The target was an Rrf2 family transcriptional regulator from Lachnospiraceae. The site addressed by the nanobody (VHH) combined short stretches of strand with neighboring loops and helices, offering hydrophobic side chains, charged groups and exposed backbone.

Target sequence: MQLQMTTDYALRILVELAEQQRVVSSTELSQRLDMPAKYVLQVGRKLKDYQFAHTVSGSKGGYILARAPEDITVYDVMEAFEGTTKINRCLEHSEYCGRSATTSCAVHSLFCEVQHSLEIKLKSETLATLLARNKRRTG

Starting nanobody: QVQLVESGGALVQPGGSLRLSCAASGFTSDDYAMRWYRQAPGKEREWVAGMILSGEDKSYEDSVKGRFTISRDDARNTVYLQMNSLKPEDTAVYYCNVADGRSYWGQGTQVTVSS

Computed backbone of the complex, before any changes:
């Protein structure tokens, strides 16, 4: 699985909003993140639609987190933007395995274990934990 | 200096209604986020609803959509949570949260839905 560019931008914007905890304009986000303003606006609309951020209209408008940073997991963001966190088609539908019952297939069993570990890790990380990682790296 | 005071928690029967209040003072921003959280016994605290002070955007957790309404008074000092069609699973301590340069939390108000 490889993240779409919009998912990567979403996580970066959300971590910045988690740090600022105020309304932040698209111009300020673009400058702070070195991110094209066009993509900030595109992703910002999706953040509102998925209820990760509120928008404020007008010349002093922008974005603010809809929930506390500790309440938004990396899993939540990835699921919203990617639609799935499954690493292959076999894990979504057993018929994609192509040959046999999936519960006895060693390859399918391995991918179930990997998928479980992936989901645990993504659910354990929040905007708050990502922000804390950044502060430790700079301190 | 910053104060958040929740009120309105009570014991109500299933199907009943209740309105929670969060009075906020001591904040310096002209526009900030206000949110409701709840924590049921033995569970982690979960987000319920939120709005920005201007009232332009509101958001709700899926299980409360259509039953709960977040709002504010005209003076922008108090945020409400109107809770209708209450269910036993809505039983929790309800917390107010505000983001204004940092995160602030109230002490909570108990809501019990029981026959």
């Amino acid at each position: 699985m490889q993240l779409q560019m919009t998912t990567d931008y979403a996580l970066r914007i959300l971590v910045e909003l988690a740090e600022q905890q105020r309304v932040v304009s698209s111009t300020e986000l673009s400058q702070r993140l070195d991110m094209p303003a066009k993509y900030v606006l595109q992703v910002g609309r999706k953040l509102k639609d998925y209820q990760f951020a509120h928008t404020v209209s007008g010349s002093k408008g922008g974005y603010i987190l809809a929930r506390a940073p500790e309440d938004i997991t990396v899993y939540d963001v990835m699921e919203a933007f990617e639609g799935t966190t499954k690493i292959n088609r076999c894990l979504e539908h057993s018929e994609y395995c192509g040959r046999s019952a999936t519960t006895s297939c060693a390859v399918h069993s391995l991918f179930c274990e990997v998928q479980h570990s992936l989901e645990i890790k993504l659910k354990s990380e929040t905007l708050a934990t990502l922000l804390a990682r950044n502060k430790r790296r700079t301190g | 200096q910053v104060q958040l005071v929740e009120s309105g928690g009570a014991l109500v029967q299933p199907g009943g209604s209740l309105r929670l209040s969060c009075a906020a003072s001591g904040f310096t921003s002209d526009d900030y986020a206000m949110r409701w959280y709840r924590q049921a016994p033995g569970k982690e605290r979960e987000w319920v609803a939120g709005m920005i002070l201007s009232g332009e955007d509101k958001s709700y957790e899926d299980s409360v959509k259509g039953r709960f309404t977040i709002s504010r008074d005209d003076a922008r000092n108090t945020v409400y949570l109107q809770m209708n069609s209450l269910k036993p699973e809505d039983t929790a301590v309800y917390y107010c949260n505000v983001a204004d340069g940092r995160s602030y939390w109230g002490q909570g108000t108990q809501v019990t839905v029981s026959s």

All structures and binding outcomes here were computed, and none was checked by experiment. Numbering runs sequentially along each chain rather than by an antibody scheme.

In the starting model, the binder's CDR1 lay against target residues Ile64 to Arg67, CDR2 reached target Lys48, Gln51 and His54 to Ser57, and CDR3 met target Gln21. The framework also took part, contacting target Gln51, Arg67, Ala68, Glu70 and Asp71. Each variant was built on and compared with the best design so far, called the parent.

## Variant 1: position 56

The CDR2 replacement p.Glu56Asp was predicted to strengthen binding. Binder Glu56 had hydrogen-bonded to the backbone of target Ser57, whereas aspartate, with the same charge but one methylene fewer, made no lasting contact. The contacts did not explain the gain. This variant became the parent.

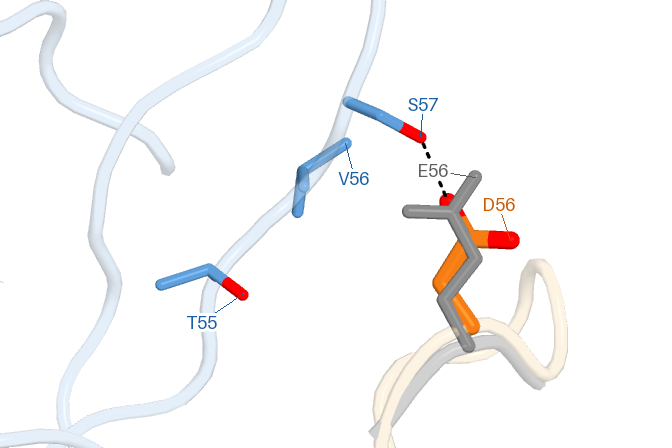
The p.Glu56Asp replacement near target Thr55, Val56 and Ser57, with the old side chain gray, the new one orange and target residues blue. Only one of the repeated predictions is pictured each time, with dashes for its possible hydrogen bonds; the discussion ignores those that don't recur across predictions.

## Variant 2: position 103

In CDR3, p.Ser103Asp was predicted to be tolerated, with essentially no change. The serine had only grazed target Gln21. Aspartate hydrogen-bonded to it but also brought a negative charge close to target Glu70, so the two effects may have canceled. The parent kept its serine.

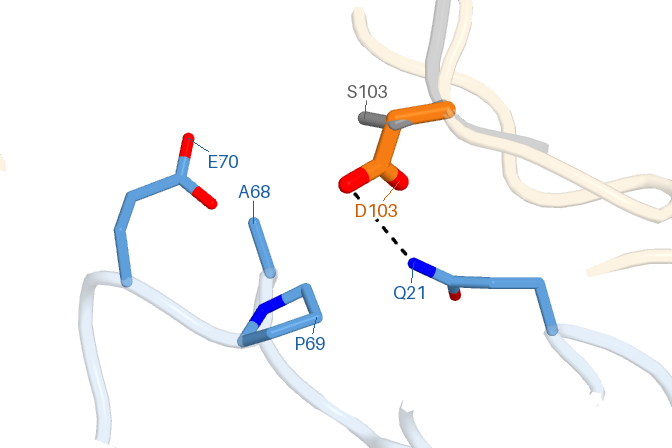
The p.Ser103Asp replacement with target Gln21, Ala68, Pro69 and Glu70.

## Variant 3: position 50

With p.Gly50Phe in CDR2, predicted affinity was far lower. Glycine had scarcely reached target His54, while the new ring packed against target His54 and Ile64, and binder Trp105 gained contacts with target Ala68 and Glu70. However, binder Ala33 came off target Ile64, and binder Asp57 lost its salt bridge to target Lys48 and its hydrogen bond to the target Thr55 backbone. The added bulk probably displaced more valuable interactions than it created.

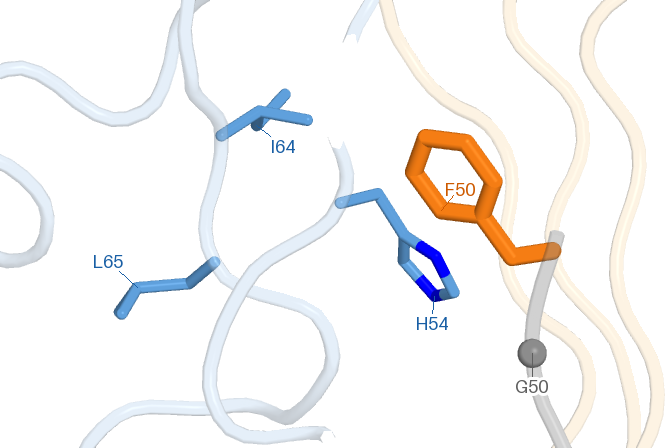
The p.Gly50Phe replacement with target His54, Ile64 and Leu65.

## Variant 4: position 57

Another CDR2 replacement, p.Asp57Leu, was predicted to destabilize the complex severely. The aspartate had paired with target Lys48, rested against target His54 and hydrogen-bonded to the backbone of target Thr55. Leucine merely packed against that threonine. It is similarly branched but has no charge or hydrogen-bond acceptor, which suggested that the carboxylate was what mattered.

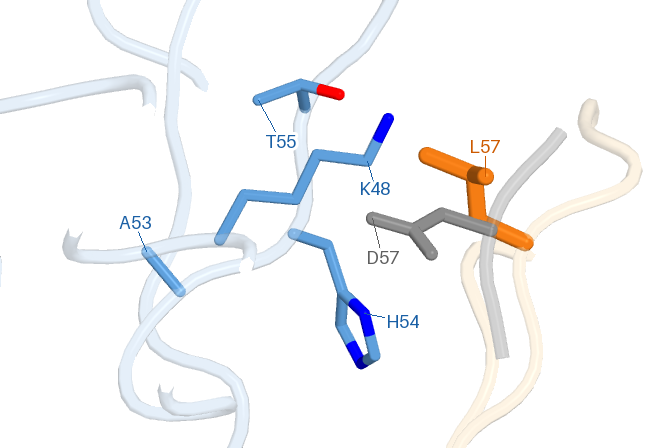
The p.Asp57Leu replacement with target Lys48, His54 and Thr55.

## Variant 5: position 101

The CDR3 replacement p.Gly101Ile was computed to be highly unfavorable. The glycine had formed a backbone-to-backbone hydrogen bond with target Gln21, and the variant could not be placed reliably on the target. Such a close approach may have left no room for a side chain, or required a loop conformation that glycine adopts most easily.

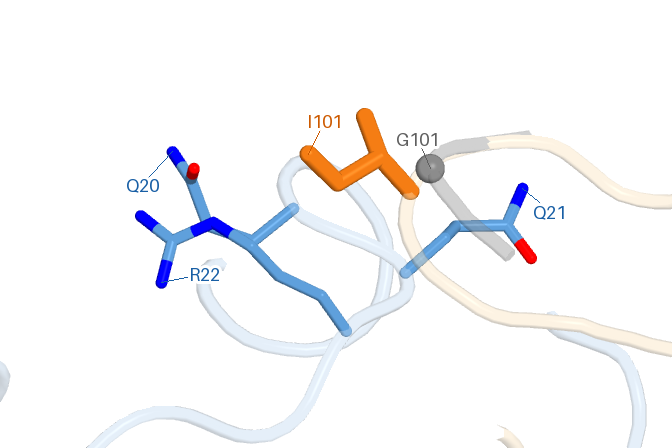
The p.Gly101Ile variant overlaid on the parent's pose, with target Gln20, Gln21 and Arg22.

## Variant 6: positions 29, 52, 57 and 100

The combination p.Ser29Phe/p.Ile52Val/p.Asp57Tyr/p.Asp100Tyr was predicted to weaken binding greatly, and it gave no dependable binding geometry. In the parent, Ser29 had made no stable contact, Asp100 had brushed target Gln21, and Ile52 had packed against target His54 and Val56. Removing the binder's Asp57 carboxylate was a plausible cause, though the four effects could not be separated.

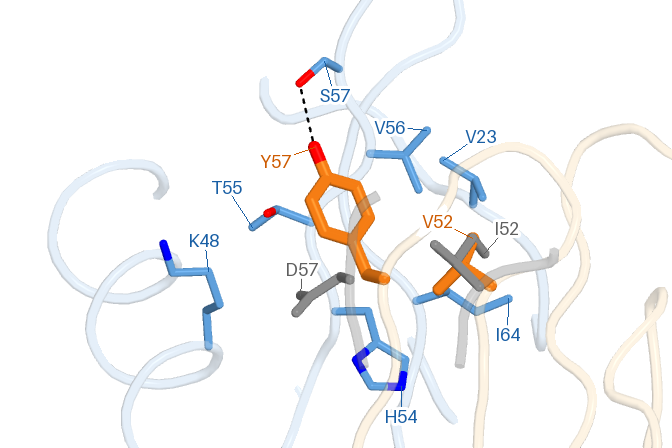
The p.Ile52Val and p.Asp57Tyr replacements with target residues including Lys48, His54, Thr55 and Val56.

## Variant 7: positions 57, 58, 59 and 102

Predicted affinity was much lower for p.Asp57Thr/p.Lys58Leu/p.Ser59Lys/p.Arg102Gly, whose placement on the target remained uncertain. Binder Lys58 and Arg102 had been marginal to the interface, while binder Ser59 had sat against target Gln51. Threonine could not reproduce the salt bridge to target Lys48, and a long, positive lysine at binder position 59 may have compounded the loss.

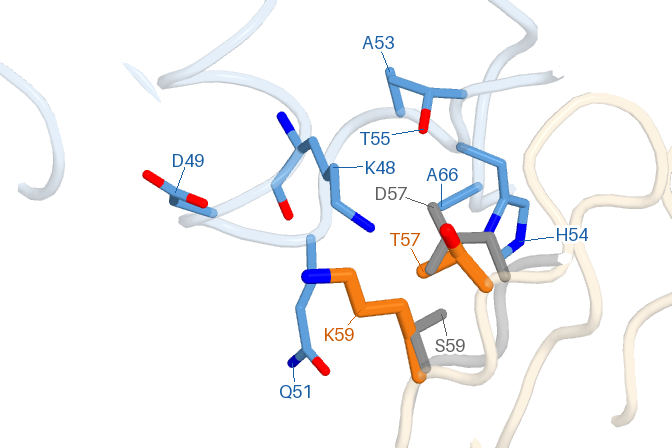
The p.Asp57Thr and p.Ser59Lys replacements overlaid on the parent's pose, with target Lys48, Gln51, His54 and Thr55.

## Variant 8: positions 31, 51, 57 and 103

Together, p.Asp31Ala/p.Met51Tyr/p.Asp57Tyr/p.Ser103Asp were predicted to be very damaging. No trustworthy model of the new contacts emerged. Binder Asp31 had only skimmed target Val23 and Val56, as binder Met51 had target His54, and p.Ser103Asp had been neutral alone. Suspicion again fell on the loss of binder Asp57, without clearing the other replacements.

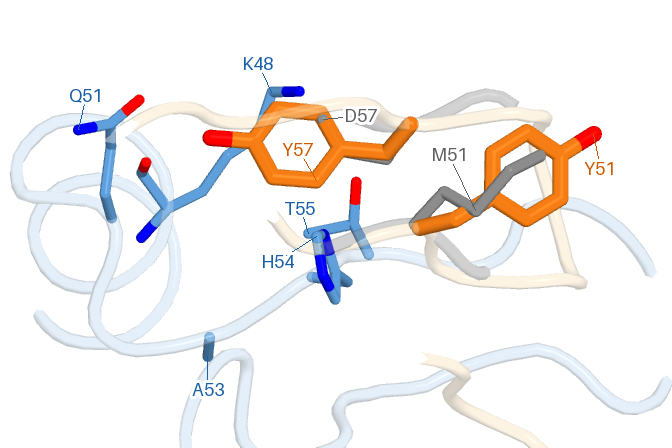
The p.Met51Tyr and p.Asp57Tyr replacements overlaid on the parent's pose, with target Lys48, Gln51, His54 and Thr55.

## Variant 9: position 99

In CDR3, p.Ala99Trp was predicted to destabilize the complex markedly. Alanine had made only glancing contact with target Gln21 and Ile64. Tryptophan packed against target Gln21, Pro69 and Glu70, and binder Ser103 gained a hydrogen bond to that glutamate. In exchange, the binder lost Ala33 packing against target Ile64, the Arg45 salt bridge to target Glu70 and the Gly101 backbone bond to target Gln21. The large ring apparently fitted only at the expense of the surrounding interface.

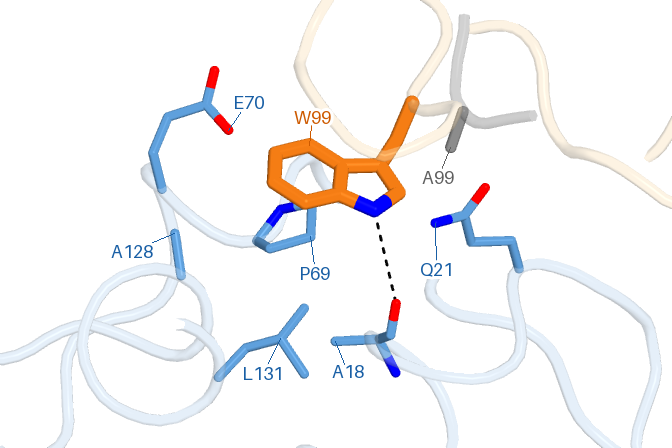
The p.Ala99Trp replacement with the parent overlaid on the variant's pose, near target Gln21, Pro69 and Glu70.

## Variant 10: position 101

Introducing p.Gly101Tyr was predicted to weaken binding sharply. Where glycine had bonded to the backbone of target Gln21, no reliable arrangement was found for tyrosine. An aromatic side chain thus fared like the branched isoleucine, pointing to a need for glycine's small size or flexibility.

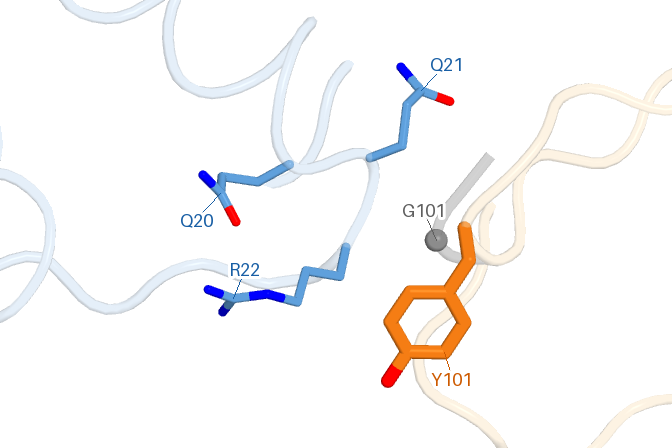
The p.Gly101Tyr replacement with target Gln20, Gln21 and Arg22.

## Variant 11: positions 31, 56, 101 and 103

The set p.Asp31Pro/p.Asp56Asn/p.Gly101Asn/p.Ser103Val was computed to be strongly unfavorable and left the binding mode unresolved. Of the binder residues replaced, only Gly101 had held a firm contact, its backbone bond to target Gln21. That made it the leading suspect, although proline could also have distorted CDR1.

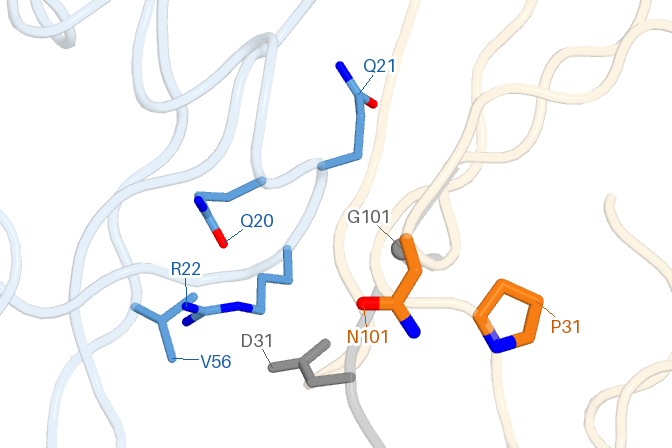
The p.Asp31Pro and p.Gly101Asn replacements with target Gln20, Gln21, Arg22 and Val56.

## Variant 12: position 99

For p.Ala99Thr, predicted affinity was far below the parent's. The alanine had lightly touched target Gln21 and Ile64, and the threonine variant could not be positioned with confidence. Those faint contacts did not explain so large a loss, though even a small branched side chain may have been too much for the space.

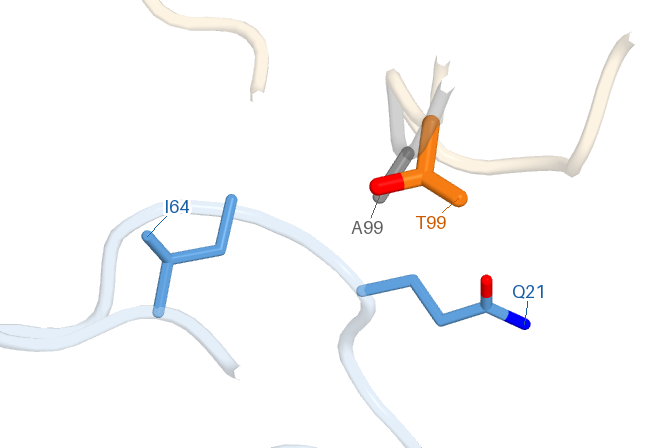
The p.Ala99Thr replacement with target Gln21 and Ile64.

## Variant 13: positions 31, 32, 52 and 103

The combination p.Asp31His/p.Tyr32Val/p.Ile52Val/p.Ser103Asp was predicted to stabilize the complex. Binder His31 packed against target Val23 and Val56, which aspartate had hardly reached, while position 32 made no steady contact before or after. Binder Val52 retained the packing against target His54 and Val56, and binder Asp103 again hydrogen-bonded to target Gln21 near the like charge of target Glu70.

A largely neutral ring plausibly suited two valines better than a carboxylate did, but no variant isolated that replacement, so the credit belonged to the set. All four were carried forward in the new parent.

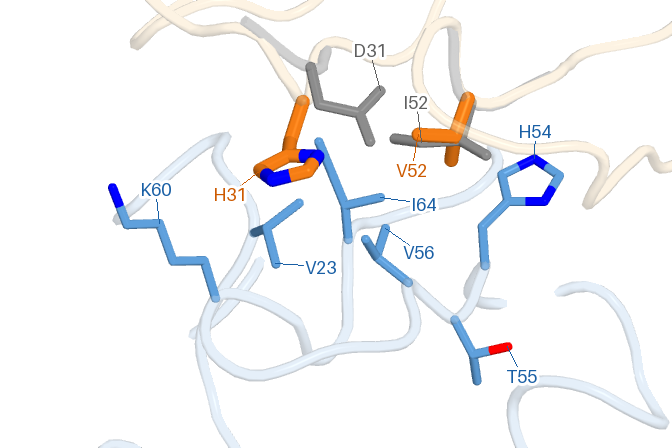
The p.Asp31His and p.Ile52Val replacements with target residues including Val23, His54 and Val56.

## Variant 14: position 57

On its own, p.Asp57Tyr was predicted to be severely damaging. In this parent, the aspartate had kept its contacts with target Lys48, His54 and Thr55 and added another hydrogen bond to the threonine. Tyrosine gave no credible bound model. As with leucine, an uncharged side chain seemed unable to stand in for the carboxylate, supporting the suspicion raised by variants 6 and 8.

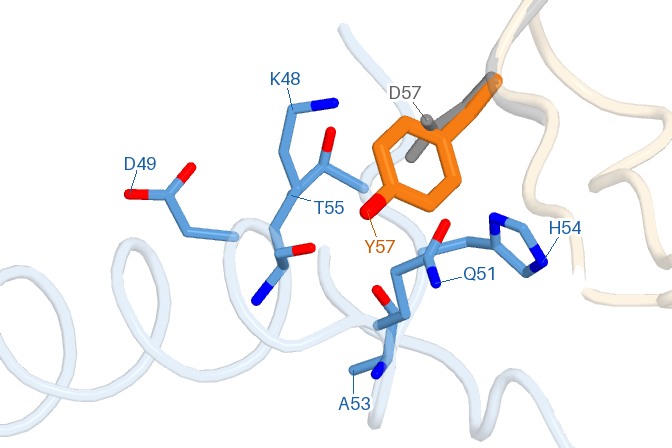
The p.Asp57Tyr variant overlaid on the parent's pose, with target Lys48, His54 and Thr55.

## Variant 15: positions 31, 33, 59 and 101

Predicted affinity dropped steeply with p.His31Tyr/p.Ala33Gly/p.Ser59Leu/p.Gly101Thr, and the new contacts could not be established. All four original binder residues had engaged the target: His31 at its two valines, Ala33 at its Ile64, Ser59 at its Gln51 and His54, and Gly101 at its Gln21. Losing the glycine might have sufficed, but the other replacements could have contributed.

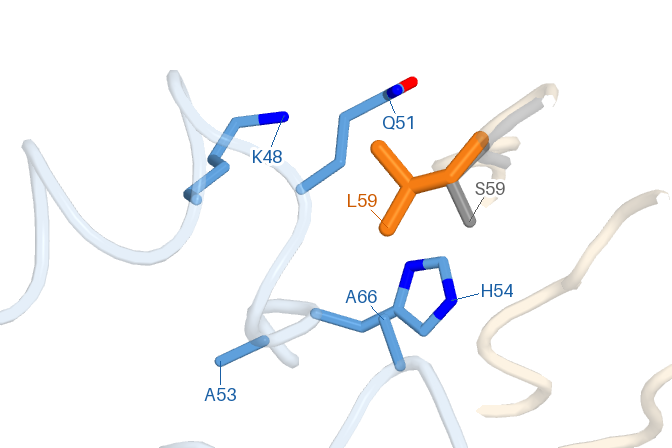
The p.Ser59Leu replacement overlaid on the parent's pose, with target Lys48, Gln51 and His54.

## Variant 16: positions 35, 50, 52 and 57

The set p.Arg35Leu/p.Gly50Val/p.Val52Leu/p.Asp57Arg was computed to be very unfavorable, and the nanobody sat differently on the target. Binder Arg35 had hydrogen-bonded to the backbone of target Leu65 and Ala66, whereas its replacement packed against target Val56. Binder position 52 moved from target His54 and Val56 to target Ala66, and binder Val50 and Arg57 made only faint contacts. Losing both polar anchors, with a charge reversal opposite target Lys48, probably disfavored the original orientation.

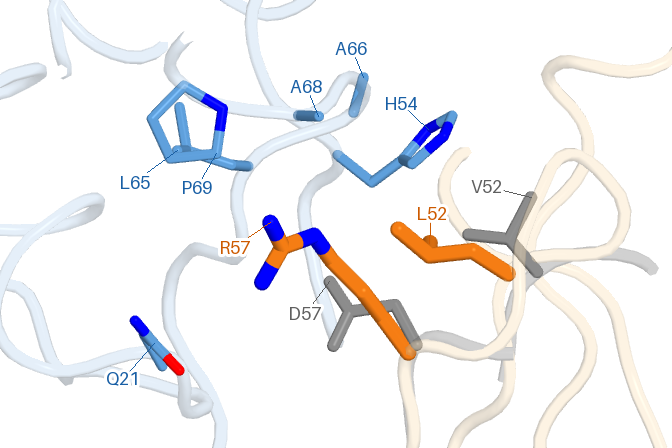
The p.Val52Leu and p.Asp57Arg replacements with the parent overlaid on the variant's pose, near target Gln21, Ala66, Ala68 and Pro69.

## Variant 17: position 99

The replacement p.Ala99His was predicted to weaken binding greatly. Histidine hydrogen-bonded to and packed against target Gln21, which alanine had only brushed. Yet binder Gly101 lost its backbone bond to that residue, binder Ala33 left target Ile64, and binder Arg35 stopped packing against target Ala66. Taken with tryptophan and threonine, this suggested a tight size limit. The parent was retained.

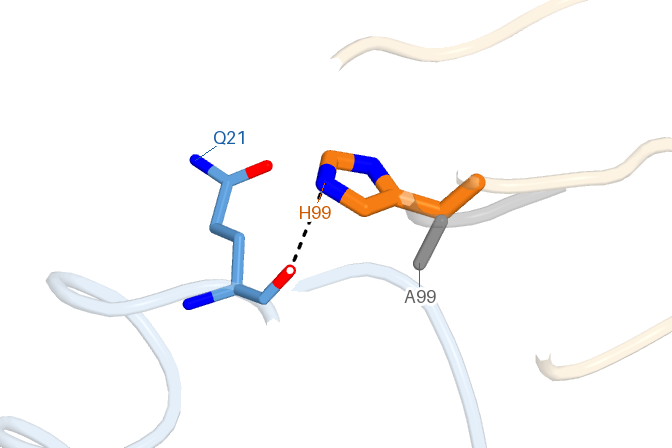
The p.Ala99His replacement with target Gln21.

## The resulting design and what the target favored

The best design was variant 13, carrying p.Asp31His/p.Tyr32Val/p.Ile52Val/p.Glu56Asp/p.Ser103Asp relative to the start. Its predicted affinity was much higher than the starting nanobody's, although the interface was modeled with only moderate confidence.

Final nanobody: QVQLVESGGALVQPGGSLRLSCAASGFTSDHVAMRWYRQAPGKEREWVAGMVLSGDDKSYEDSVKGRFTISRDDARNTVYLQMNSLKPEDTAVYYCNVADGRDYWGQGTQVTVSS

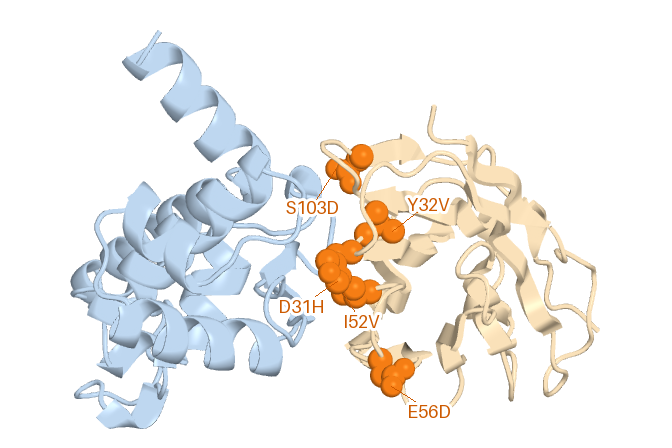
The whole final complex, with the target pale blue, the binder pale orange and side chains that differ from the start as orange spheres.

The predictions most clearly favored keeping binder Asp57, whose carboxylate engaged target Lys48 and Thr55, and binder Gly101, whose backbone met target Gln21. They also favored very small residues at binder positions 50 and 99. The modeled interface further rested on binder Ala33 against target Ile64, binder Arg35 along the target backbone, binder Ser59 and Tyr60 at target Gln51, and framework Tyr37, Arg45 and Trp47 around target Arg67 to Asp71, though none of these was replaced alone.

Room for change lay elsewhere in the binder. The predictions preferred aspartate to glutamate at position 56 and, as a group, His31 and Val52 for packing, Asp103 for hydrogen bonding and the noncontacting Val32. They argued against removing the charge at position 57, adding a side chain at 101, or enlarging 50 or 99, where new contacts came at the cost of established ones.